Biochemist: The target is a putative restriction endonuclease domain-containing protein from Nocardioidaceae.

Target sequence: MSLAEFETLPDTLHAEWVNGEVIVSPPGEIPHQATGSRILVLLANTFPDLTVIAEGGIRTGMSRRIPDVLVLRAEEKGQWAEQPPLIVVEVLSPSTRSEDLFRKPEEYRVAGVEQYWIVDRELRSLTVLSNAETGWDVTLELHDSDPVGSVLVEGYGSVRIDLHKIL

Starting nanobody: EVQLQASGGGLVQAGGSLRLSCAASRSDLSFILSGWYRQAPGKQRELVASILGRINKYYPDSVKGRFAISRDNAENTVYLQMNSLKPEDTAVYYCNTWDGDARQFWGQGTQVTVSS

Modelled complex:
Amino acid sequence: MSLAEFETLPDTLHAEWVNGEVIVSPPGEIPHQATGSRILVLLANTFPDLTVIAEGGIRTGMSRRIPDVLVLRAEEKGQWAEQPPLIVVEVLSPSTRSEDLFRKPEEYRVAGVEQYWIVDRELRSLTVLSNAETGWDVTLELHDSDPVGSVLVEGYGSVRIDLHKIL
Amino acid sequence: EVQLQASGGGLVQAGGSLRLSCAASRSDLSFILSGWYRQAPGKQRELVASILGRINKYYPDSVKGRFAISRDNAENTVYLQMNSLKPEDTAVYYCNTWDGDARQFWGQGTQVTVSS
Repeated sequence: MSLAEFETLPDTLHAEWVNGEVIVSPPGEIPHQATGSRILVLLANTFPDLTVIAEGGIRTGMSRRIPDVLVLRAEEKGQWAEQPPLIVVEVLSPSTRSEDLFRKPEEYRVAGVEQYWIVDRELRSLTVLSNAETGWDVTLELHDSDPVGSVLVEGYGSVRIDLHKIL
Repeated sequence: EVQLQASGGGLVQAGGSLRLSCAASRSDLSFILSGWYRQAPGKQRELVASILGRINKYYPDSVKGRFAISRDNAENTVYLQMNSLKPEDTAVYYCNTWDGDARQFWGQGTQVTVSS
């Protein structure tokens, strides 16, 4: 399916476009959605001057992606963010693990995403990748035995994350 | 040009063990995300282990508890310890890793054959 054809699909369809293929996803399981919602609340409360949304679309070269949570600098009006996001959050599921770990990092880096947050509910971990000139850097790793940390969002301050409050 | 060298395969009896290794030809390659895959004849390539950062190690149910991924940052090498091998583990095993731009690089495969 061409990109132009994909963009004519009903906006009620949760679908991504990946290099000519359409991926339709059913709603995630309740625990997956709850983790996403808790992260959204954390980020929205921490950064009231930023746009923090669920199910927002972003453009990534040969893809159109709908990550679990987006943090954007300015109010966007359409279905697809036009500016590089500050943060993209993906909460892993069995069906998306390979895509979230092995395809999306390149797409998000090329799109200029500043931080990519990978939340693994099965392993009970959070990893933050920060987009540096030399590539992605791992700037935070949280897990059950070390569940609290902070990450800096340049120009907007730090967010304190307690993994046990978001899983 | 980045080249990965997967090694350590061979013939082993069921219940045996093998340790695979994957070494990069360049020392500047990022090992932030690495994986092991396998492909049996007539089947799709499947992920059998991955490591993200220091602590995020993933295994599908088919190998969980039997396979262990580890990394030696000083040697730029990723390992796969395979224990309690079964005939259905017979496959060509491949490693991959990301560069700084998270582009995927693949090594040549190493054959693992598990006899019943």

Structural biologist: Every structure and outcome here is a prediction, with no measured affinity behind it.

Biochemist: Numbering sequentially along each chain, what does Y58E in the nanobody's CDR2 do?

Structural biologist: It ranks far worse than the starting design. Tyr58 lies against the target's Arg97, and with glutamate there is no reliable model of the complex. An opposite charge near arginine sounds attractive, but it apparently cannot replace the ring here.

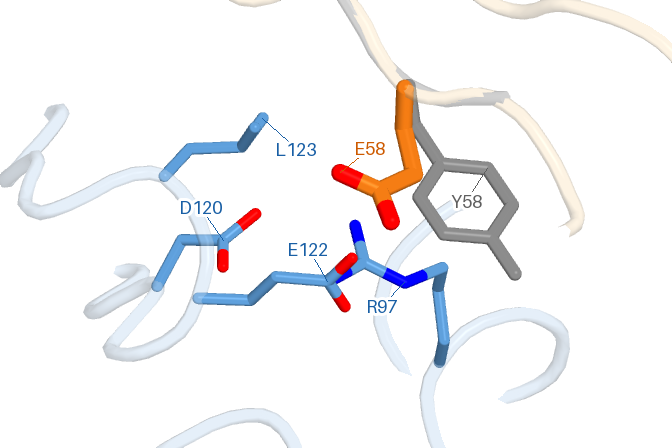
Y58E overlaid on the earlier pose near target Arg97 and Asp120, with the old side chain gray, the new orange and target residues blue. These views use one predicted model apiece and draw its polar contacts as dashes; only those that persist from model to model count as bonds in the text.

Biochemist: What about L52M, also in CDR2?

Structural biologist: This mutant ranks far worse too. Leu52 rests on target strand residues Ile118 and Thr127, whereas the methionine version cannot be placed with confidence. The patch may prefer a compact, branched side chain to a flexible one.

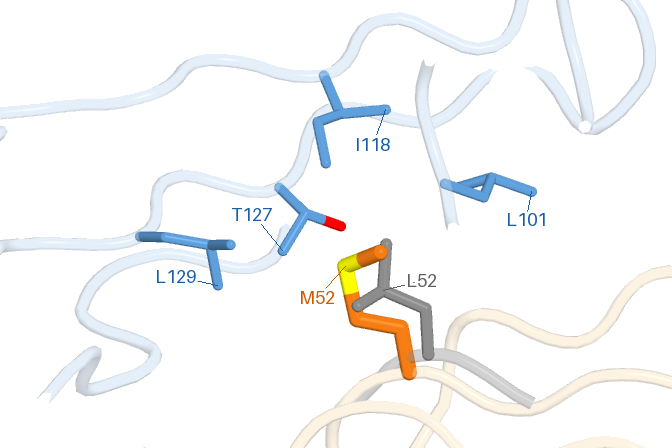
L52M beside target Ile118 and Thr127.

Biochemist: How does S50W+N56R+Y58G fare?

Structural biologist: It ranks far below the start. The original CDR2 residues meet the target at Phe102, Ser125 and Arg97, respectively, with Asn56 making a hydrogen bond. The mutant's docking is uncertain, and I cannot assign the loss to any one mutation.

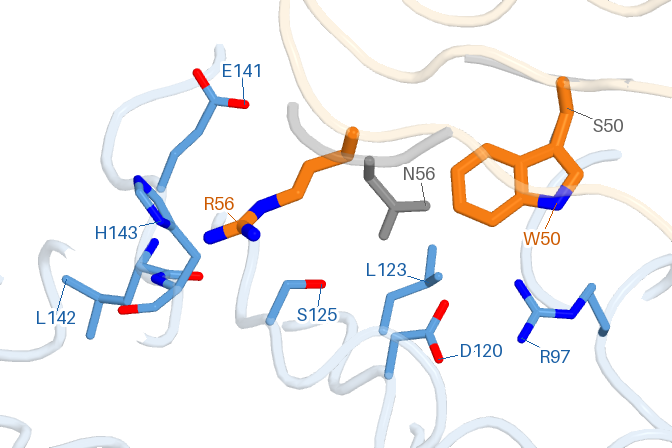
N56R and S50W overlaid on the earlier pose, with target Arg97, Asp120 and Ser125.

Biochemist: And I32V in CDR1?

Structural biologist: Again the ranking is far worse, so the starting design stays. Ile32 touches target Val138, and valine yields no dependable pose. Shorter reach might matter, though that contact hardly explains so large a drop.

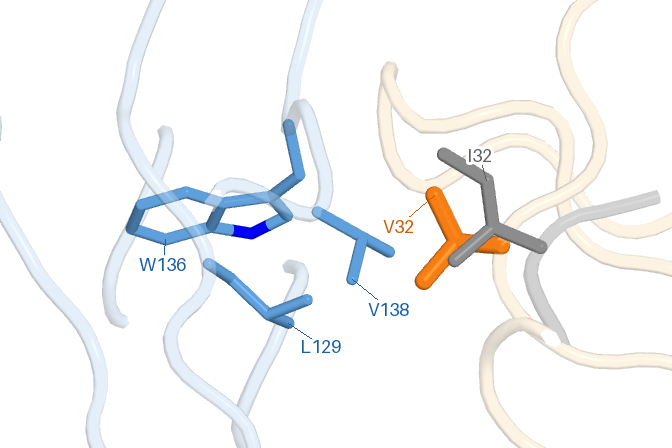
I32V near target Leu129, Trp136 and Val138.

Biochemist: What happens with A102Y in CDR3?

Structural biologist: It ranks better and becomes the best design so far. Alanine touches Pro105 and Glu106 on a target helix. Tyrosine keeps those, reaches target Leu101, Phe102 and Trp136, and hydrogen-bonds to that leucine's backbone. Filling this space with a ring seems to outweigh the contacts lost elsewhere, from binder Ile32 to target Val138 and binder Leu47 to target Phe102.

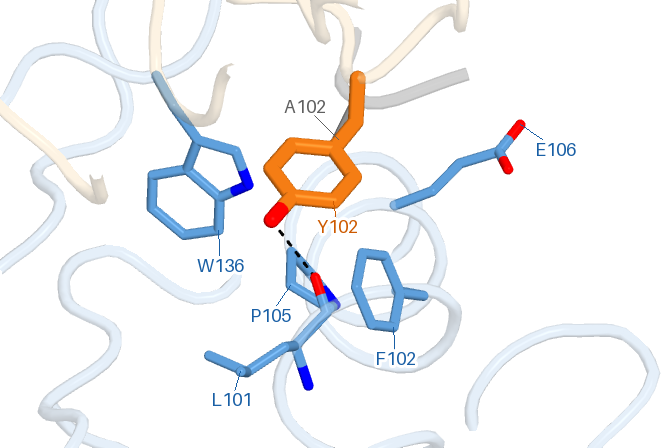
A102Y among target Leu101, Phe102, Pro105, Glu106 and Trp136.

Biochemist: With Tyr102 in place, what does N56R do?

Structural biologist: The mutant ranks far better, and the arginine is carried forward. Asn56, whose hydrogen bond now goes to target Thr127, gives way to a side chain that lies against target Asp120 and Leu123 and forms a salt bridge with the aspartate. That pairing probably more than pays for the nearby positive charge of target Arg97. The earlier triple mutant containing N56R was thus a poor guide to its effect here.

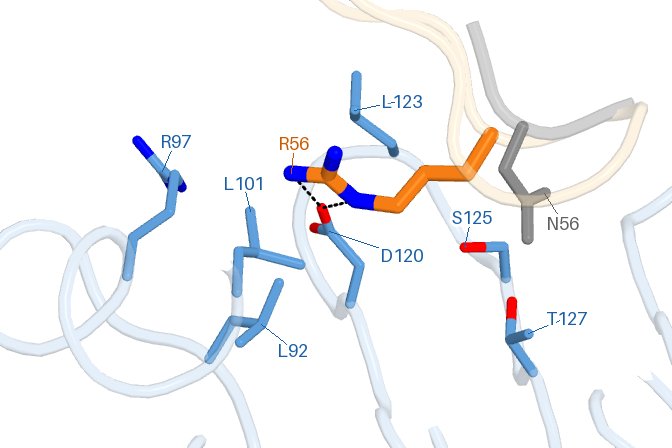
N56R with target Arg97, Asp120, Leu123 and Thr127.

Biochemist: How about Y58H?

Structural biologist: The ranking is essentially unchanged, and tyrosine stays. In this design either ring only grazes target Leu123, so position 58 seems to contribute little at this stage.

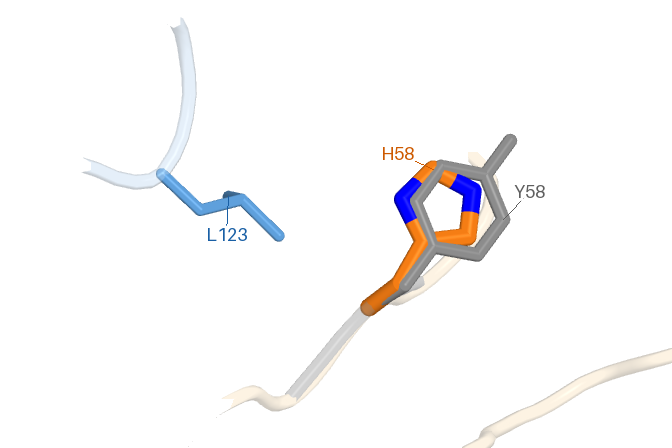
Y58H beside target Leu123.

Biochemist: And I55L in CDR2?

Structural biologist: It ranks about level with the best design so far and is not kept. Both residues make a backbone hydrogen bond to target Glu141 and lean on Glu141 and His143. Contact with target Leu142 goes, while binder Arg56 picks up target Ser125. A backbone bond need not depend on side-chain shape, which may explain the tolerance.

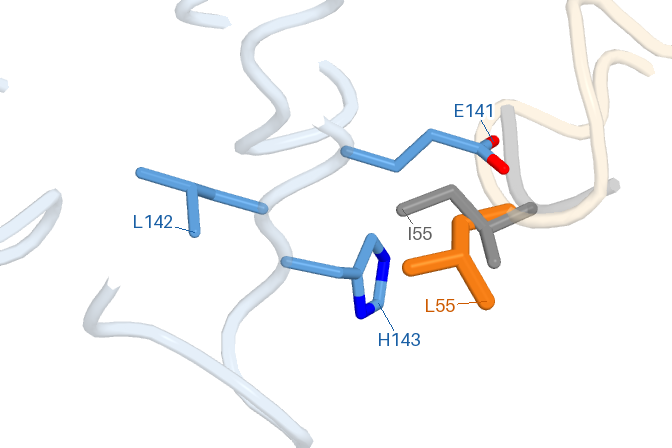
I55L alongside target Glu141, Leu142 and His143.

Biochemist: What comes of L33I+I55V+D101L, spanning all three CDRs?

Structural biologist: This one ranks better, and all three mutations enter the best design so far. Ile33 keeps leucine's contacts with target Leu101 and Phe102. Val55 holds on to target Glu141 and His143 but loses Leu142. At binder position 101, aspartate's salt bridge to target Arg109 gives way to leucine lying against Arg109, Thr134 and Gly135. An exposed salt bridge can be worth less than close packing, but no mutant isolates that exchange.

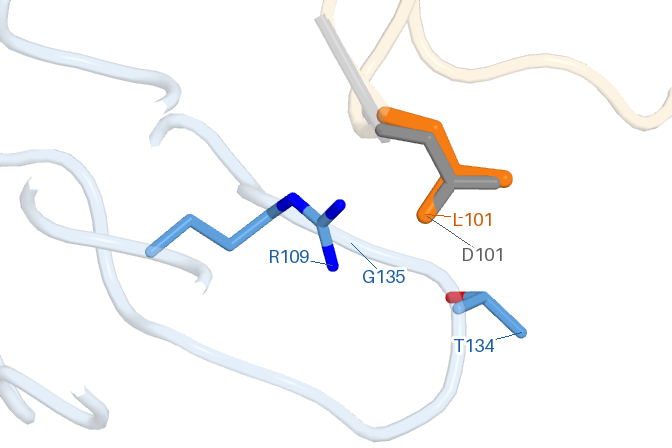
D101L near target Arg109, Thr134 and Gly135.

Biochemist: Where does I33F+R56T+Y102W land?

Structural biologist: It ranks about the same, so nothing is adopted. Phe33 retains target Phe102 but loses target Leu101. Thr56 gives up the salt bridge, still touches target Leu123 and hydrogen-bonds to Ser125. Trp102 preserves tyrosine's contacts, including the bond to the target backbone, and adds target Leu129. Gains and losses may be cancelling.

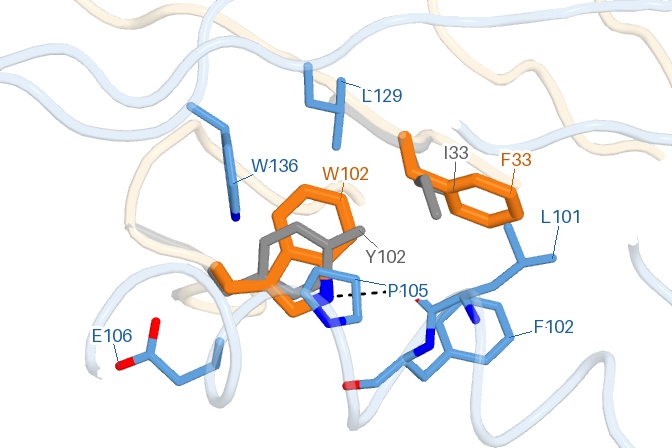
Y102W and I33F with target Leu101, Phe102, Leu129 and Trp136.

Biochemist: What does I33E do?

Structural biologist: It ranks worse, and Ile33 remains. Glutamate still meets target Phe102 but no longer target Leu101, and binder Tyr102 loses touch with target Glu106. A charge is probably costly against this hydrophobic helix face.

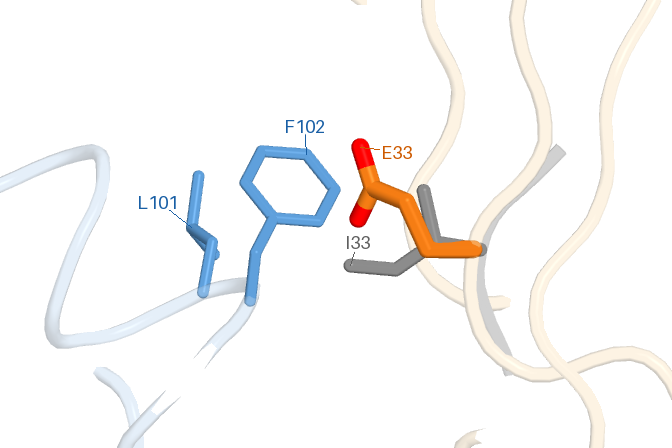
I33E beside target Leu101 and Phe102.

Biochemist: And G53Q in CDR2?

Structural biologist: That also ranks worse than the best design so far. Glycine only brushes target Val138 and Glu141, while glutamine settles against both. However, binder Ile32 loses target Leu129, and binder Leu101 loses target Arg109. The added bulk may shift the other loops away from their partners.

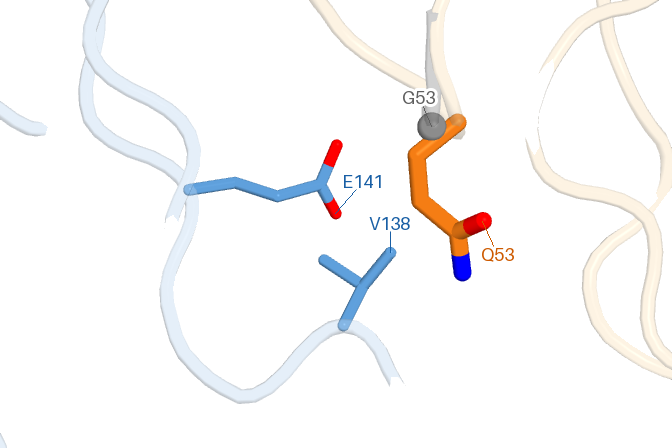
G53Q next to target Val138 and Glu141.

Biochemist: How does R56K+G100D+Y102F compare?

Structural biologist: It ranks far worse, with no trustworthy pose. Beforehand, Arg56 pairs with target Asp120, Gly100 bonds backbone to backbone with target Trp136, and Tyr102 bonds to the backbone of target Leu101. Lysine alters the charge geometry, aspartate restricts the backbone, and phenylalanine lacks the hydroxyl. Any of these could contribute.

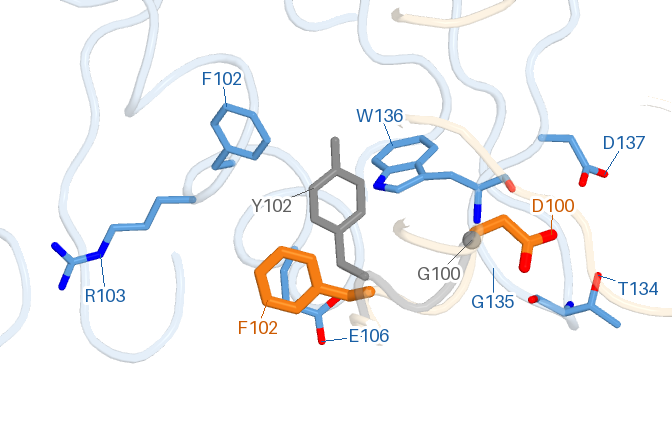
Y102F and G100D overlaid on the earlier pose near target Phe102, Glu106 and Trp136.

Biochemist: What about S30N+G53D+L101N?

Structural biologist: Its ranking is far worse as well. In the best design so far, Ser30 in CDR1 hydrogen-bonds to target Asp137, Gly53 sits near target Glu141, and binder Leu101 covers target Arg109, Thr134 and Gly135. The mutant has no convincing placement, so repulsion between acids and lost nonpolar contact are only possible explanations.

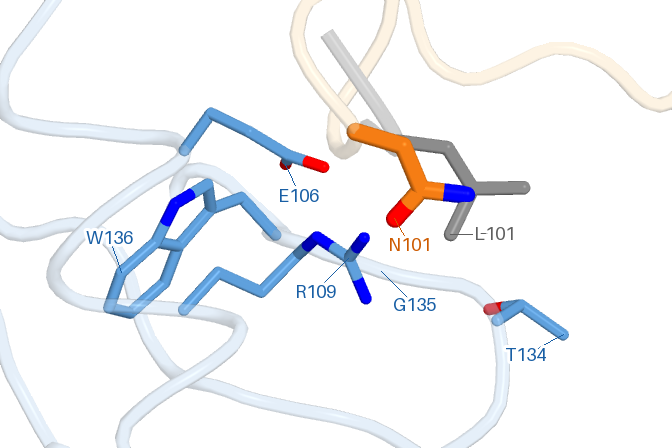
L101N overlaid on the earlier pose near target Arg109, Thr134 and Gly135.

Biochemist: And I32M+G53S+Y102M?

Structural biologist: This mutant ranks far worse and is set aside. It replaces Ile32, which now rests on target Leu129 and Trp136, adds a side chain at position 53, and removes the ring and hydroxyl that engage the target helix. The resulting complex is too uncertain to show new contacts, and the effects cannot be separated.

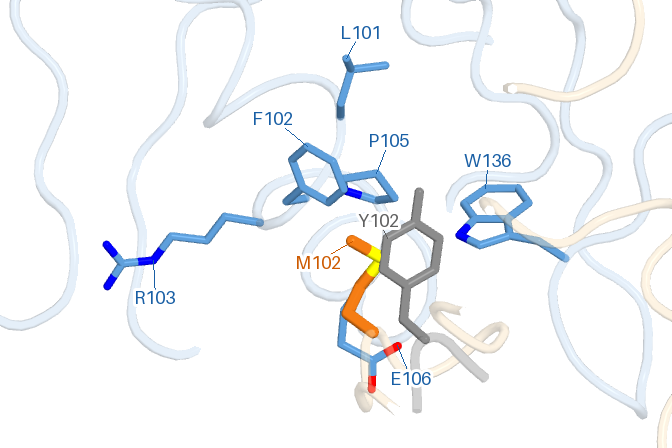
Y102M overlaid on the earlier pose among target Leu101, Phe102, Pro105 and Trp136.

Biochemist: Which design is best overall?

Structural biologist: The one carrying L33I+I55V+N56R+D101L+A102Y. It ranks far better than the start, and its interface is predicted with confidence.

Final sequence: EVQLQASGGGLVQAGGSLRLSCAASRSDLSFIISGWYRQAPGKQRELVASILGRVRKYYPDSVKGRFAISRDNAENTVYLQMNSLKPEDTAVYYCNTWDGLYRQFWGQGTQVTVSS

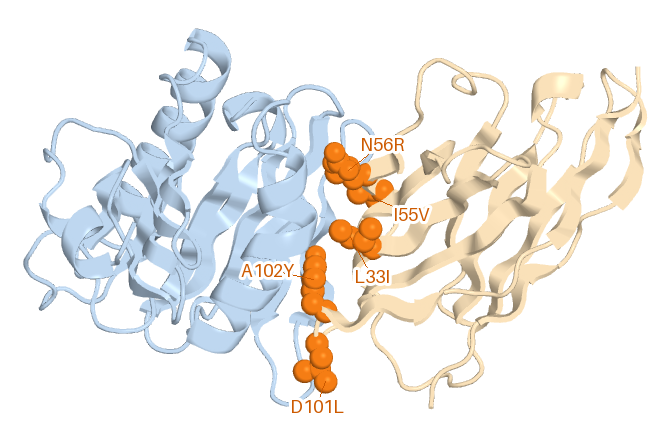
The final complex, with the target pale blue, the binder pale orange and side chains that differ from the start as orange spheres.

Biochemist: So what does this target want from a binder?

Structural biologist: The predictions favor an aromatic hydrogen-bond donor at binder position 102, against the target helix and Trp136, and arginine at 56, reaching target Asp120. Tyr102 and Arg56 each have support from a single mutation, although a combination containing Trp102 and Thr56 ranks similarly.

Around them, the models prefer branched hydrophobic residues: isoleucine at 32 near target Leu129 and Trp136, isoleucine or leucine at 33 on target Leu101 and Phe102, and leucine at 52 on target Ile118 and Thr127. Leucine at binder position 101 is favored only as part of a combination. Position 55 accepts isoleucine, leucine or valine, each keeping the backbone bond to target Glu141. The best design also retains Ser30, Arg54 and Gly100 with their hydrogen bonds, and Trw98 on target Phe102, though none is tested alone.

The predictions argue against glutamate at 33, glutamine in place of Gly53 and, at least in the starting design, glutamate at 58, valine at 32 and methionine at 52. Combinations that remove the hydrogen-bond donor at 102 also rank far worse, though their other mutations may share the blame.